Exploring a nanobody's interface with a bacterial HNH protein

The starting design is a nanobody that sits against a helix of its target, a bacterial protein containing an HNH endonuclease signature motif. Every structure and outcome here is computed, and none has been measured.

Target sequence: MPRKHNTDANGSEWTEITKLEIWYKAQPISGRPSNLWRRDCCGFAIRYTDFGNRDSMYGWEIDHIYPVAKGGNDNPRNLQPLNWKNNAQKGDSLTWNCPK

Starting nanobody: EVQLVESGGGLVQPGGSLRLSCAASGSLPGINAMAWYRQAPGKGRELVAGIFSNGRIPYADSVKGRFTISRDNAKNTLYLQMNSLRPEDTAVYYCAFLQLNRVTGRKTEYWGQGTLVTVSS

A model of the two together, with the target as the first chain:
Amino acid sequence: MPRKHNTDANGSEWTEITKLEIWYKAQPISGRPSNLWRRDCCGFAIRYTDFGNRDSMYGWEIDHIYPVAKGGNDNPRNLQPLNWKNNAQKGDSLTWNCPK
Amino acid sequence: EVQLVESGGGLVQPGGSLRLSCAASGSLPGINAMAWYRQAPGKGRELVAGIFSNGRIPYADSVKGRFTISRDNAKNTLYLQMNSLRPEDTAVYYCAFLQLNRVTGRKTEYWGQGTLVTVSS
């Protein structure tokens, strides 16, 4: 079975501590609460409470920088927070770059 | 089987202080991260402070400068010193530990039952 989006390398839901650890890698937004609002590496706004919510323009997911499909693991260095639109565009690509 | 037990909650006046403690009931090797969360009535659970695997120690913006997280690795005990308490700090406070099995890479998250902090005049 294909692995469900926004899951760890084993297809399980992310633990709450891991979710927060990765959230704090995102860039804070001046003038906004950093526990609720940040930007992913492409500058797209993400809202903490919209984790896993692809119906929100601020929905975000934990991305494996080196994809699980290609052998990537759950080491925090291999994990980043991405707005879901960027994560969907990246997919399993090793050469993905942020949209312009 | 292993349980996290919080203590130190209670009723305190605004401007007061409390120190929360969280300890495992038994041996819990491989603790990779620890955190305090809180949940106010009718609200979602939020991070208060964490000690993360990469050495980062983030605090919620609302508690910076007033709260200090610390741990005693020899006892696997997590602390939260809360100073200058405000009514908006009223919540049930939970601790959580993240255990890493270094052989399998599996992570297990343990939660306490919570301790109530009420800040009221």

Numbering runs sequentially along each chain, without an antibody scheme. The target's helix presents Glu16, Ile17, Leu20, Glu21 and Tyr24. The nanobody meets them with its CDR2 and CDR3 loops and with framework residues Tyr37, Leu47 and Trp111. Each mutant is made from the best design so far and compared with it, and all swaps are in the nanobody.

What happens with F52T, R56Q and G105E? In CDR2, Phe52 lies against the target's Ile17, Leu20 and Glu21, and Arg56 grazes its Tyr24 and Lys25. Gly105 in CDR3 has no lasting contact. Predicted binding is greatly improved, and the swaps are kept. The nanobody shifts: Thr52 and Gln56 rest on target Tyr24, while Glu105 meets target Asn75 and forms a salt bridge with Arg77. Losing the bulky ring may let the helix settle differently as the new charge pair anchors CDR3, but no swap can take sole credit.

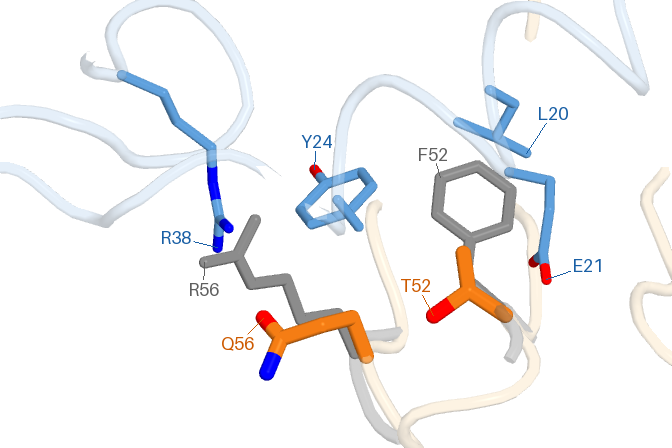
F52T and R56Q near target Leu20, Glu21, Tyr24 and Arg38, with the old binder laid onto the new pose, old side chains gray, new ones orange and target residues blue. In every panel, a dashed line is a polar contact in that particular model; the text goes by what most predictions agree on, which may be fewer bonds.

How do N32L and K107R fare? Asn32 in CDR1 brushes the target's Glu21 and Pro76, and Lys107 in CDR3 touches its Asp74. This mutant ranks better and becomes the best design so far. Leu32 sits against target Pro76, a natural nonpolar partner. Arg107 forms salt bridges with target Asp8 and Asp74, lies on Trp14 and hydrogen-bonds to Thr18. Arginine's broad charged tip can serve more partners than lysine's, which may contribute to the gain.

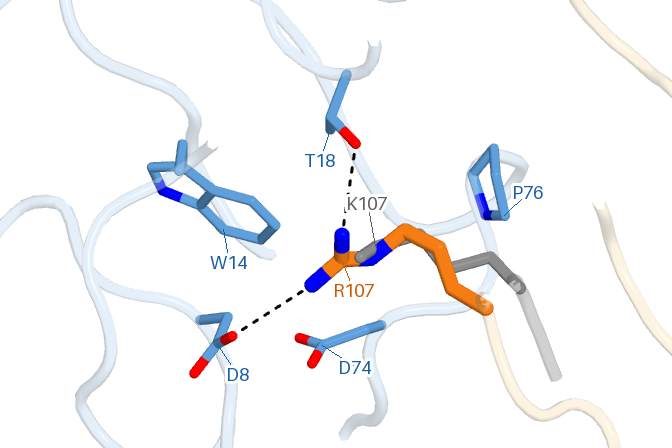
K107R with target Asp8, Trp14, Thr18, Asp74 and Pro76.

What about L32F, A33L and L98F? Leu32 contacts the target's Pro76, Ala33 its Ile17, and Leu98 its Ile17 and Glu21. The trio is predicted to destabilize the complex severely and is dropped. No reliable pose emerges, so the new contacts are unknown. All three side chains grow, and crowding is a plausible cause.

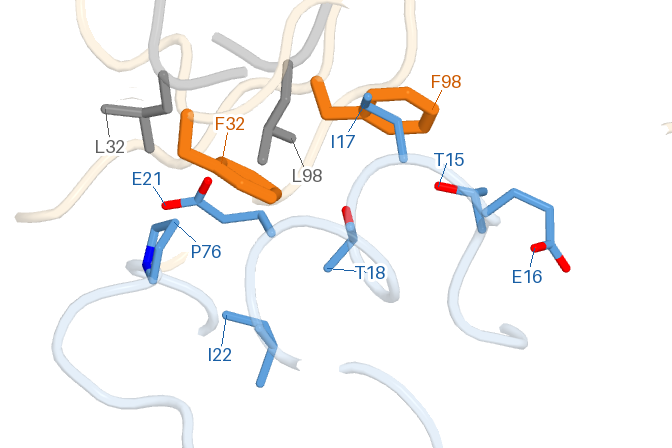
L98F and L32F laid onto the earlier pose, near target Ile17, Glu21 and Pro76.

Where do M34Y, A96R and R102K lead? Met34 only skims the target's Ile17, Ala96 rests against it, and Arg102 has no regular partner. The mutant ranks far worse and is set aside. Its placement is uncertain, but a long, charged arginine at 96 seems ill suited to nonpolar Ile17. Tyrosine at 34, which usually faces a nanobody's core, could also disturb the fold.

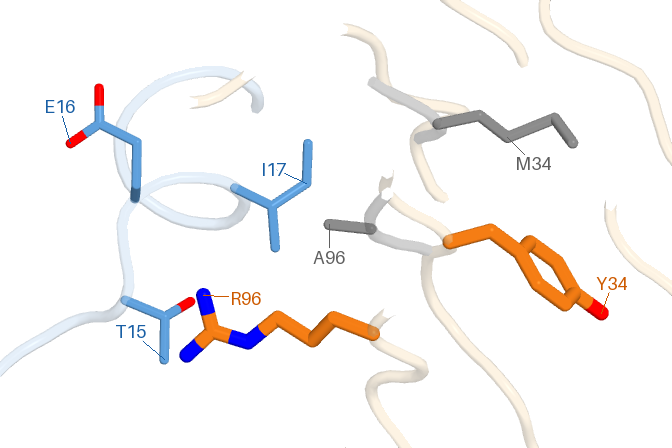
A96R and M34Y near target Thr15, Glu16 and Ile17.

What is the effect of M34F, R107K and E109N? Met34 is marginal to the interface, Arg107 engages the target's Asp8, Trp14, Thr18 and Asp74, and Glu109 hydrogen-bonds to its Thr15 and Thr18 and touches Ile17. Predicted binding is sharply reduced, with no trustworthy pose, and the swaps are discarded. Earlier designs docked with Lys107, so suspicion also falls on the ring at 34 and on the shorter, uncharged Asn109.

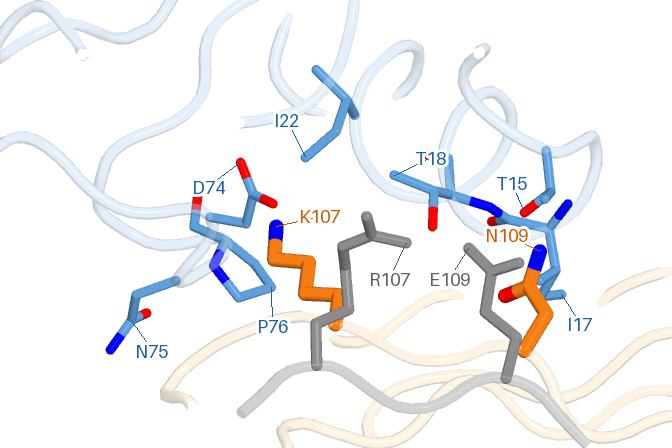
R107K and E109N laid onto the earlier pose, near target Thr15, Ile17, Thr18 and Asp74.

How does the complex respond to S53V, N54S and R107G? Ser53 hydrogen-bonds to the target's Glu21 through both side chain and backbone, Asn54 bonds to the backbone of target Tyr24, and Arg107 holds its salt bridges. The result is a much poorer predicted binder and is not kept. Val53 retains the backbone bond but has no hydroxyl to offer, Ser54 loses steady contact, and Gly107 merely grazes target Asp74 and Pro76. These polar losses probably outweigh the new contacts that neighbors Glu105 and Arg106 make.

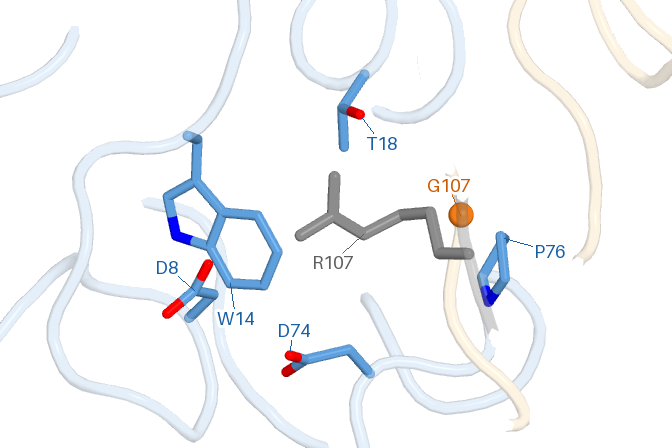
R107G with target Asp8, Trp14, Thr18, Asp74 and Pro76.

And S53I, N54Y and P58N? Ser53 and Asn54 supply those same hydrogen bonds, while Pro58 leans on the target's Tyr24. The combination is predicted to be strongly deleterious and is abandoned. It cannot be placed with confidence. Two small polar residues become bulky, and proline's fit against an aromatic ring is given up, so several causes are possible.

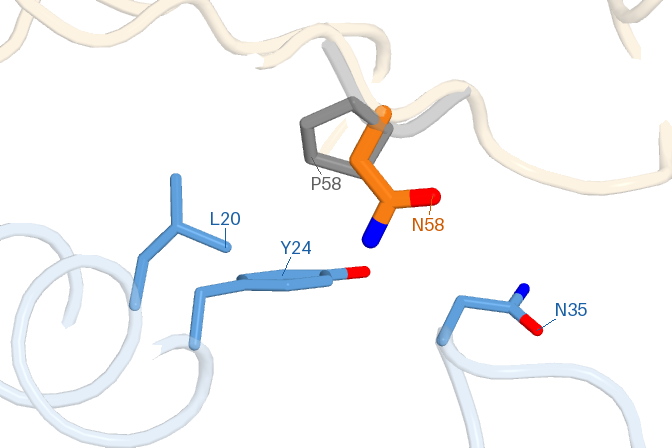
P58N laid onto the earlier pose, near target Leu20, Tyr24 and Asn35.

What follows from G50S, S53T and P58K? Gly50 lies just within reach of the target's Leu20, Ser53 bonds to its Glu21, and Pro58 meets its Tyr24. This mutant ranks far worse, lacks a dependable pose and goes no further. Threonine preserves the hydroxyl at 53, so that group alone is not enough here. Added bulk at 50 or 53, or the loss of rigid proline, may be responsible.

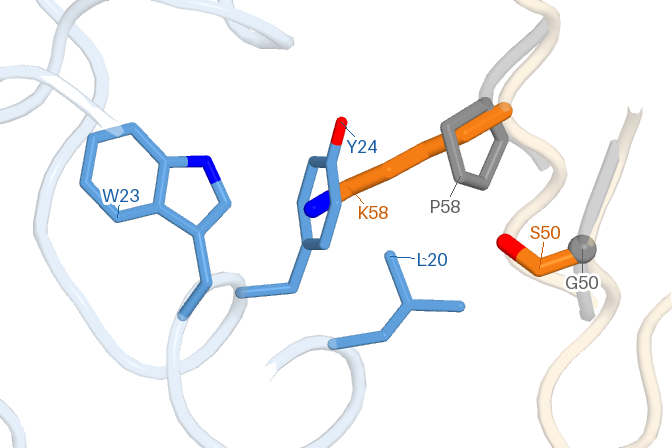
P58K and G50S laid onto the earlier pose, near target Leu20, Trp23 and Tyr24.

What do Y59S and L98I do? Tyr59 has only a glancing contact with the target's Asn35, while Leu98 covers its Ile17 and Glu21. Predicted binding drops steeply, and neither swap stays. With no clear pose, contacts cannot explain the result. Isoleucine branches closer to the backbone and may fit differently, or Tyr59 may support the nanobody's own structure.

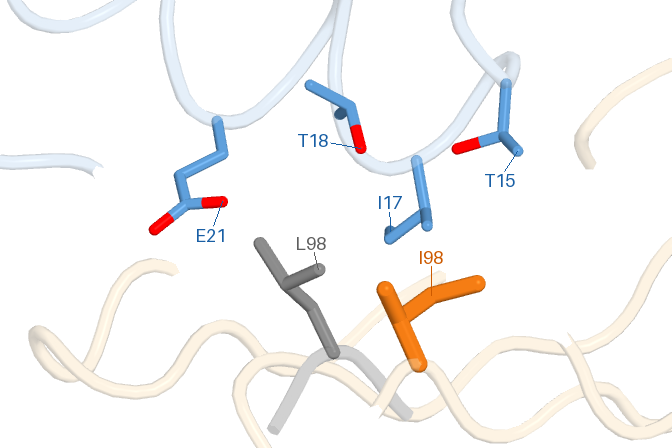
L98I near target Thr15, Ile17, Thr18 and Glu21.

How about T52Y and R107F? Thr52 touches the target's Tyr24, and Arg107 bridges its Asp8 and Asp74. The pair is predicted to destabilize the complex greatly and is rejected. No pose is convincing. Phenylalanine cannot form salt bridges, and tyrosine restores the bulk that position 52 had before the nanobody shifted, so either could contribute.

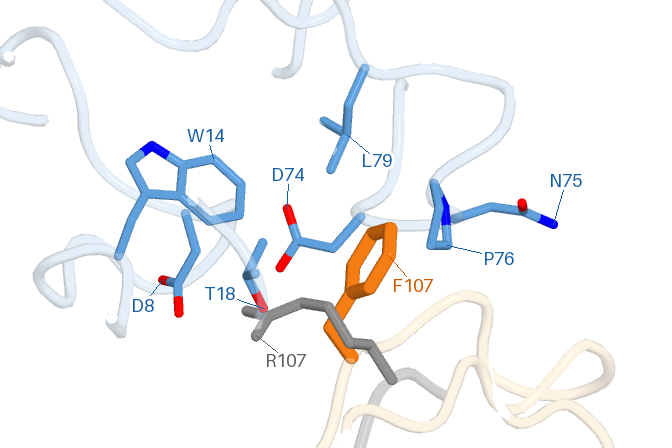
R107F laid onto the earlier pose, near target Asp8, Trp14, Thr18 and Asp74.

What comes of P58D and L98R? Pro58 sits on the target's Tyr24, and Leu98 on its Ile17 and Glu21. This is a far poorer predicted binder, with an unresolved pose, and it is left behind. Although arginine might in principle pair with target Glu21, both swaps put charge where nonpolar side chains lay, which is a likely cost.

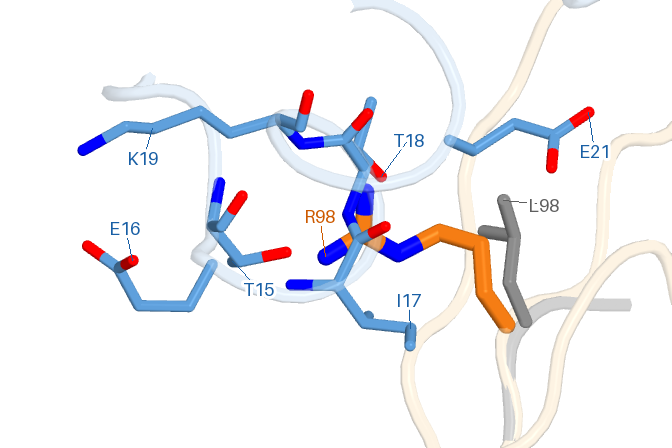
L98R laid onto the earlier pose, near target Glu16, Ile17, Thr18 and Glu21.

What changes with P29S, G30N and A33V in CDR1? Pro29 and Gly30 have no consistent target contact, and Ala33 touches the target's Ile17. The swaps are predicted to be beneficial and are carried forward. Val33 reaches both Ile17 and Glu21 of the target, while Ser29 and Asn30 still lack steady partners. Elsewhere, Leu32 gains target Glu21 and Glu105 gains Asn73, while Tyr37 lets go of target Glu16 and Thr52 of Tyr24. Valine may fill a small gap, though the other swaps could help by reshaping the loop.

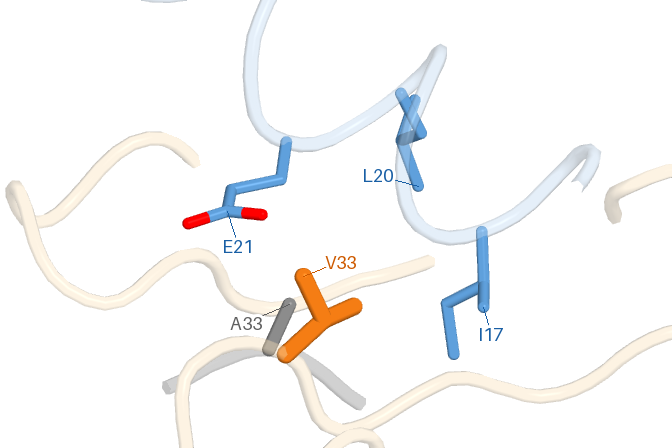
A33V with target Ile17, Leu20 and Glu21.

How do A96G, F97V and E105Y compare? Ala96 and Phe97 now only brush the target's Ile17, and Glu105 hydrogen-bonds to its Asn73 and Asn75. Predicted binding is essentially unchanged, so the best design so far stands. Gly96 and Val97 remain peripheral, and Tyr105 lies across target Asn73, Asp74 and Asn75. Its broad surface may make up for the lost hydrogen bonds.

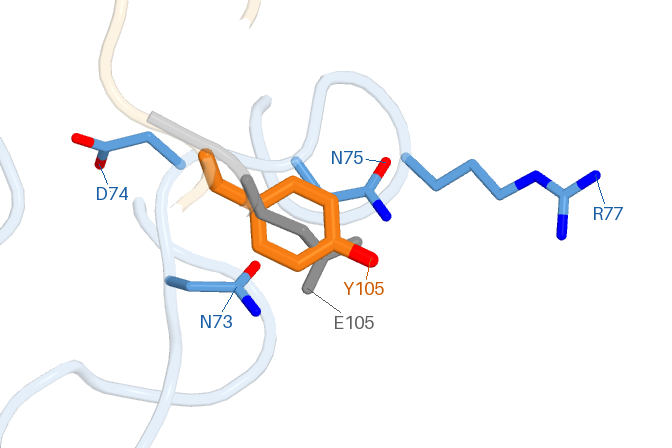
E105Y with target Asn73, Asp74, Asn75 and Arg77.

What happens with L32M and E105L? Leu32 contacts the target's Glu21 and Pro76, and Glu105 bonds to the same two asparagines. The pair is predicted to be about neutral and is not adopted. Met32 keeps both partners, and Leu105 touches target Asn73 and Asn75 without hydrogen bonds. Methionine seems a fair substitute for leucine, and position 105 apparently needs no charge in this design.

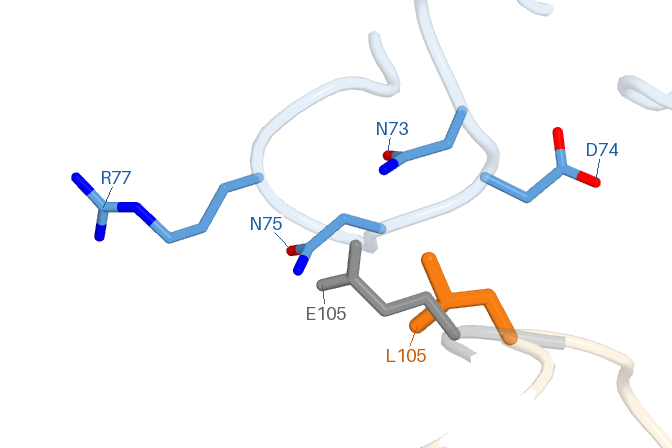
E105L with target Asn73, Asp74, Asn75 and Arg77.

Where do P58I, L100G and R107D leave the design? Pro58 meets the target's Tyr24, and Leu100 its Asn75 and Pro76. Arg107 now forms a salt bridge with target Glu21 and hydrogen-bonds to Thr18 and the Asp74 backbone. The mutant ranks far worse and is dropped. Its pose is uncertain, but aspartate would probably be repelled by this acidic patch, and glycine removes the side chain that covered target Pro76.

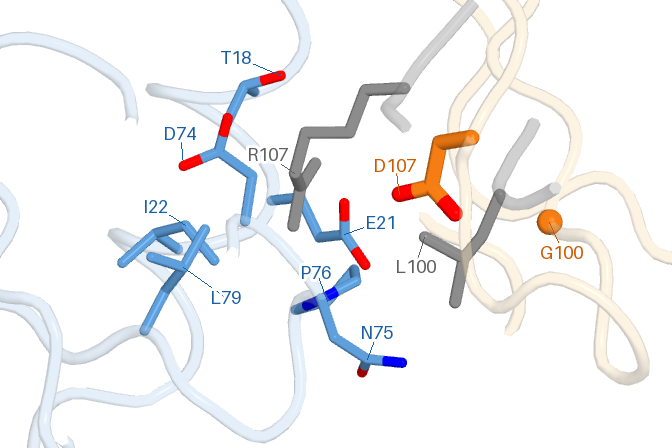
R107D and L100G near target Thr18, Glu21, Asp74, Asn75 and Pro76.

What about P58K and L100I? Again, Pro58 rests on the target's Tyr24, and Leu100 on its Asn75 and Pro76. Predicted binding is greatly reduced, and the swaps are not retained. Lys58 touches target Leu20, Tyr24 and Tyr48 and hydrogen-bonds to the Asn35 backbone. However, the nanobody's Asp61 loses its bond to that asparagine, and Ile100 keeps only target Pro76. The contacts do not fully explain so large a drop, though proline's rigidity may matter more than lysine's reach.

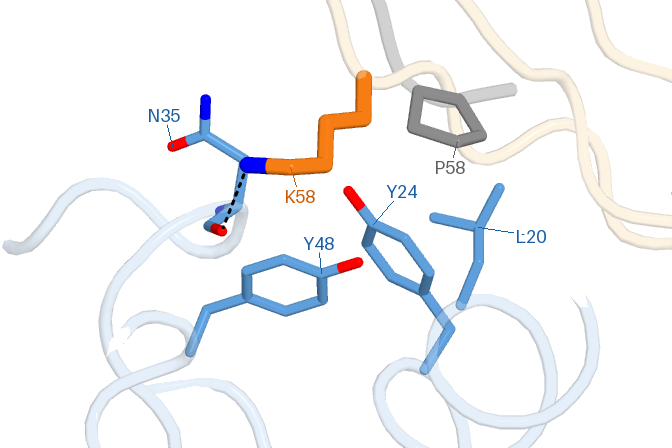
P58K with target Leu20, Tyr24, Asn35 and Tyr48.

The best design overall carries P29S, G30N, N32L, A33V, F52T, R56Q, G105E and K107R. It is a far better predicted binder than the start, with a confidently modelled interface.

Final nanobody: EVQLVESGGGLVQPGGSLRLSCAASGSLSNILVMAWYRQAPGKGRELVAGITSNGQIPYADSVKGRFTISRDNAKNTLYLQMNSLRPEDTAVYYCAFLQLNRVTERRTEYWGQGTLVTVSS

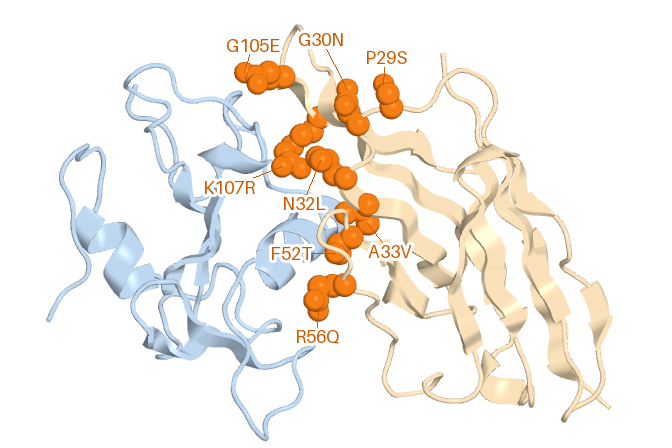
The final complex, with the target pale blue, the nanobody pale orange and the side chains that differ from the start as orange spheres.

Because the swaps came in groups, the lessons for single positions are inferences. The predictions favor moderately sized nonpolar side chains over the target's Ile17, Glu21 and Pro76: valine at nanobody position 33, leucine at 98 and 100, and leucine or methionine at 32. Around target Tyr24 they favor Asn54, Gln56 and Pro58, with small residues at 52 and 53. Arginine at 107 suits the acidic patch around target Glu21 and Asp74, and Glu109 supplies a hydrogen bond to target Thr15. Position 105 is more forgiving, accepting glutamate, tyrosine or leucine beside target Asn73 and Asn75.

The predictions argue against bulky or charged additions facing target Ile17 and against aromatic rings at nanobody position 34. Every mutant that replaced Ser53, Pro58, Leu98, Leu100 or Arg107 ranked far worse, so the predictions favor leaving those in place.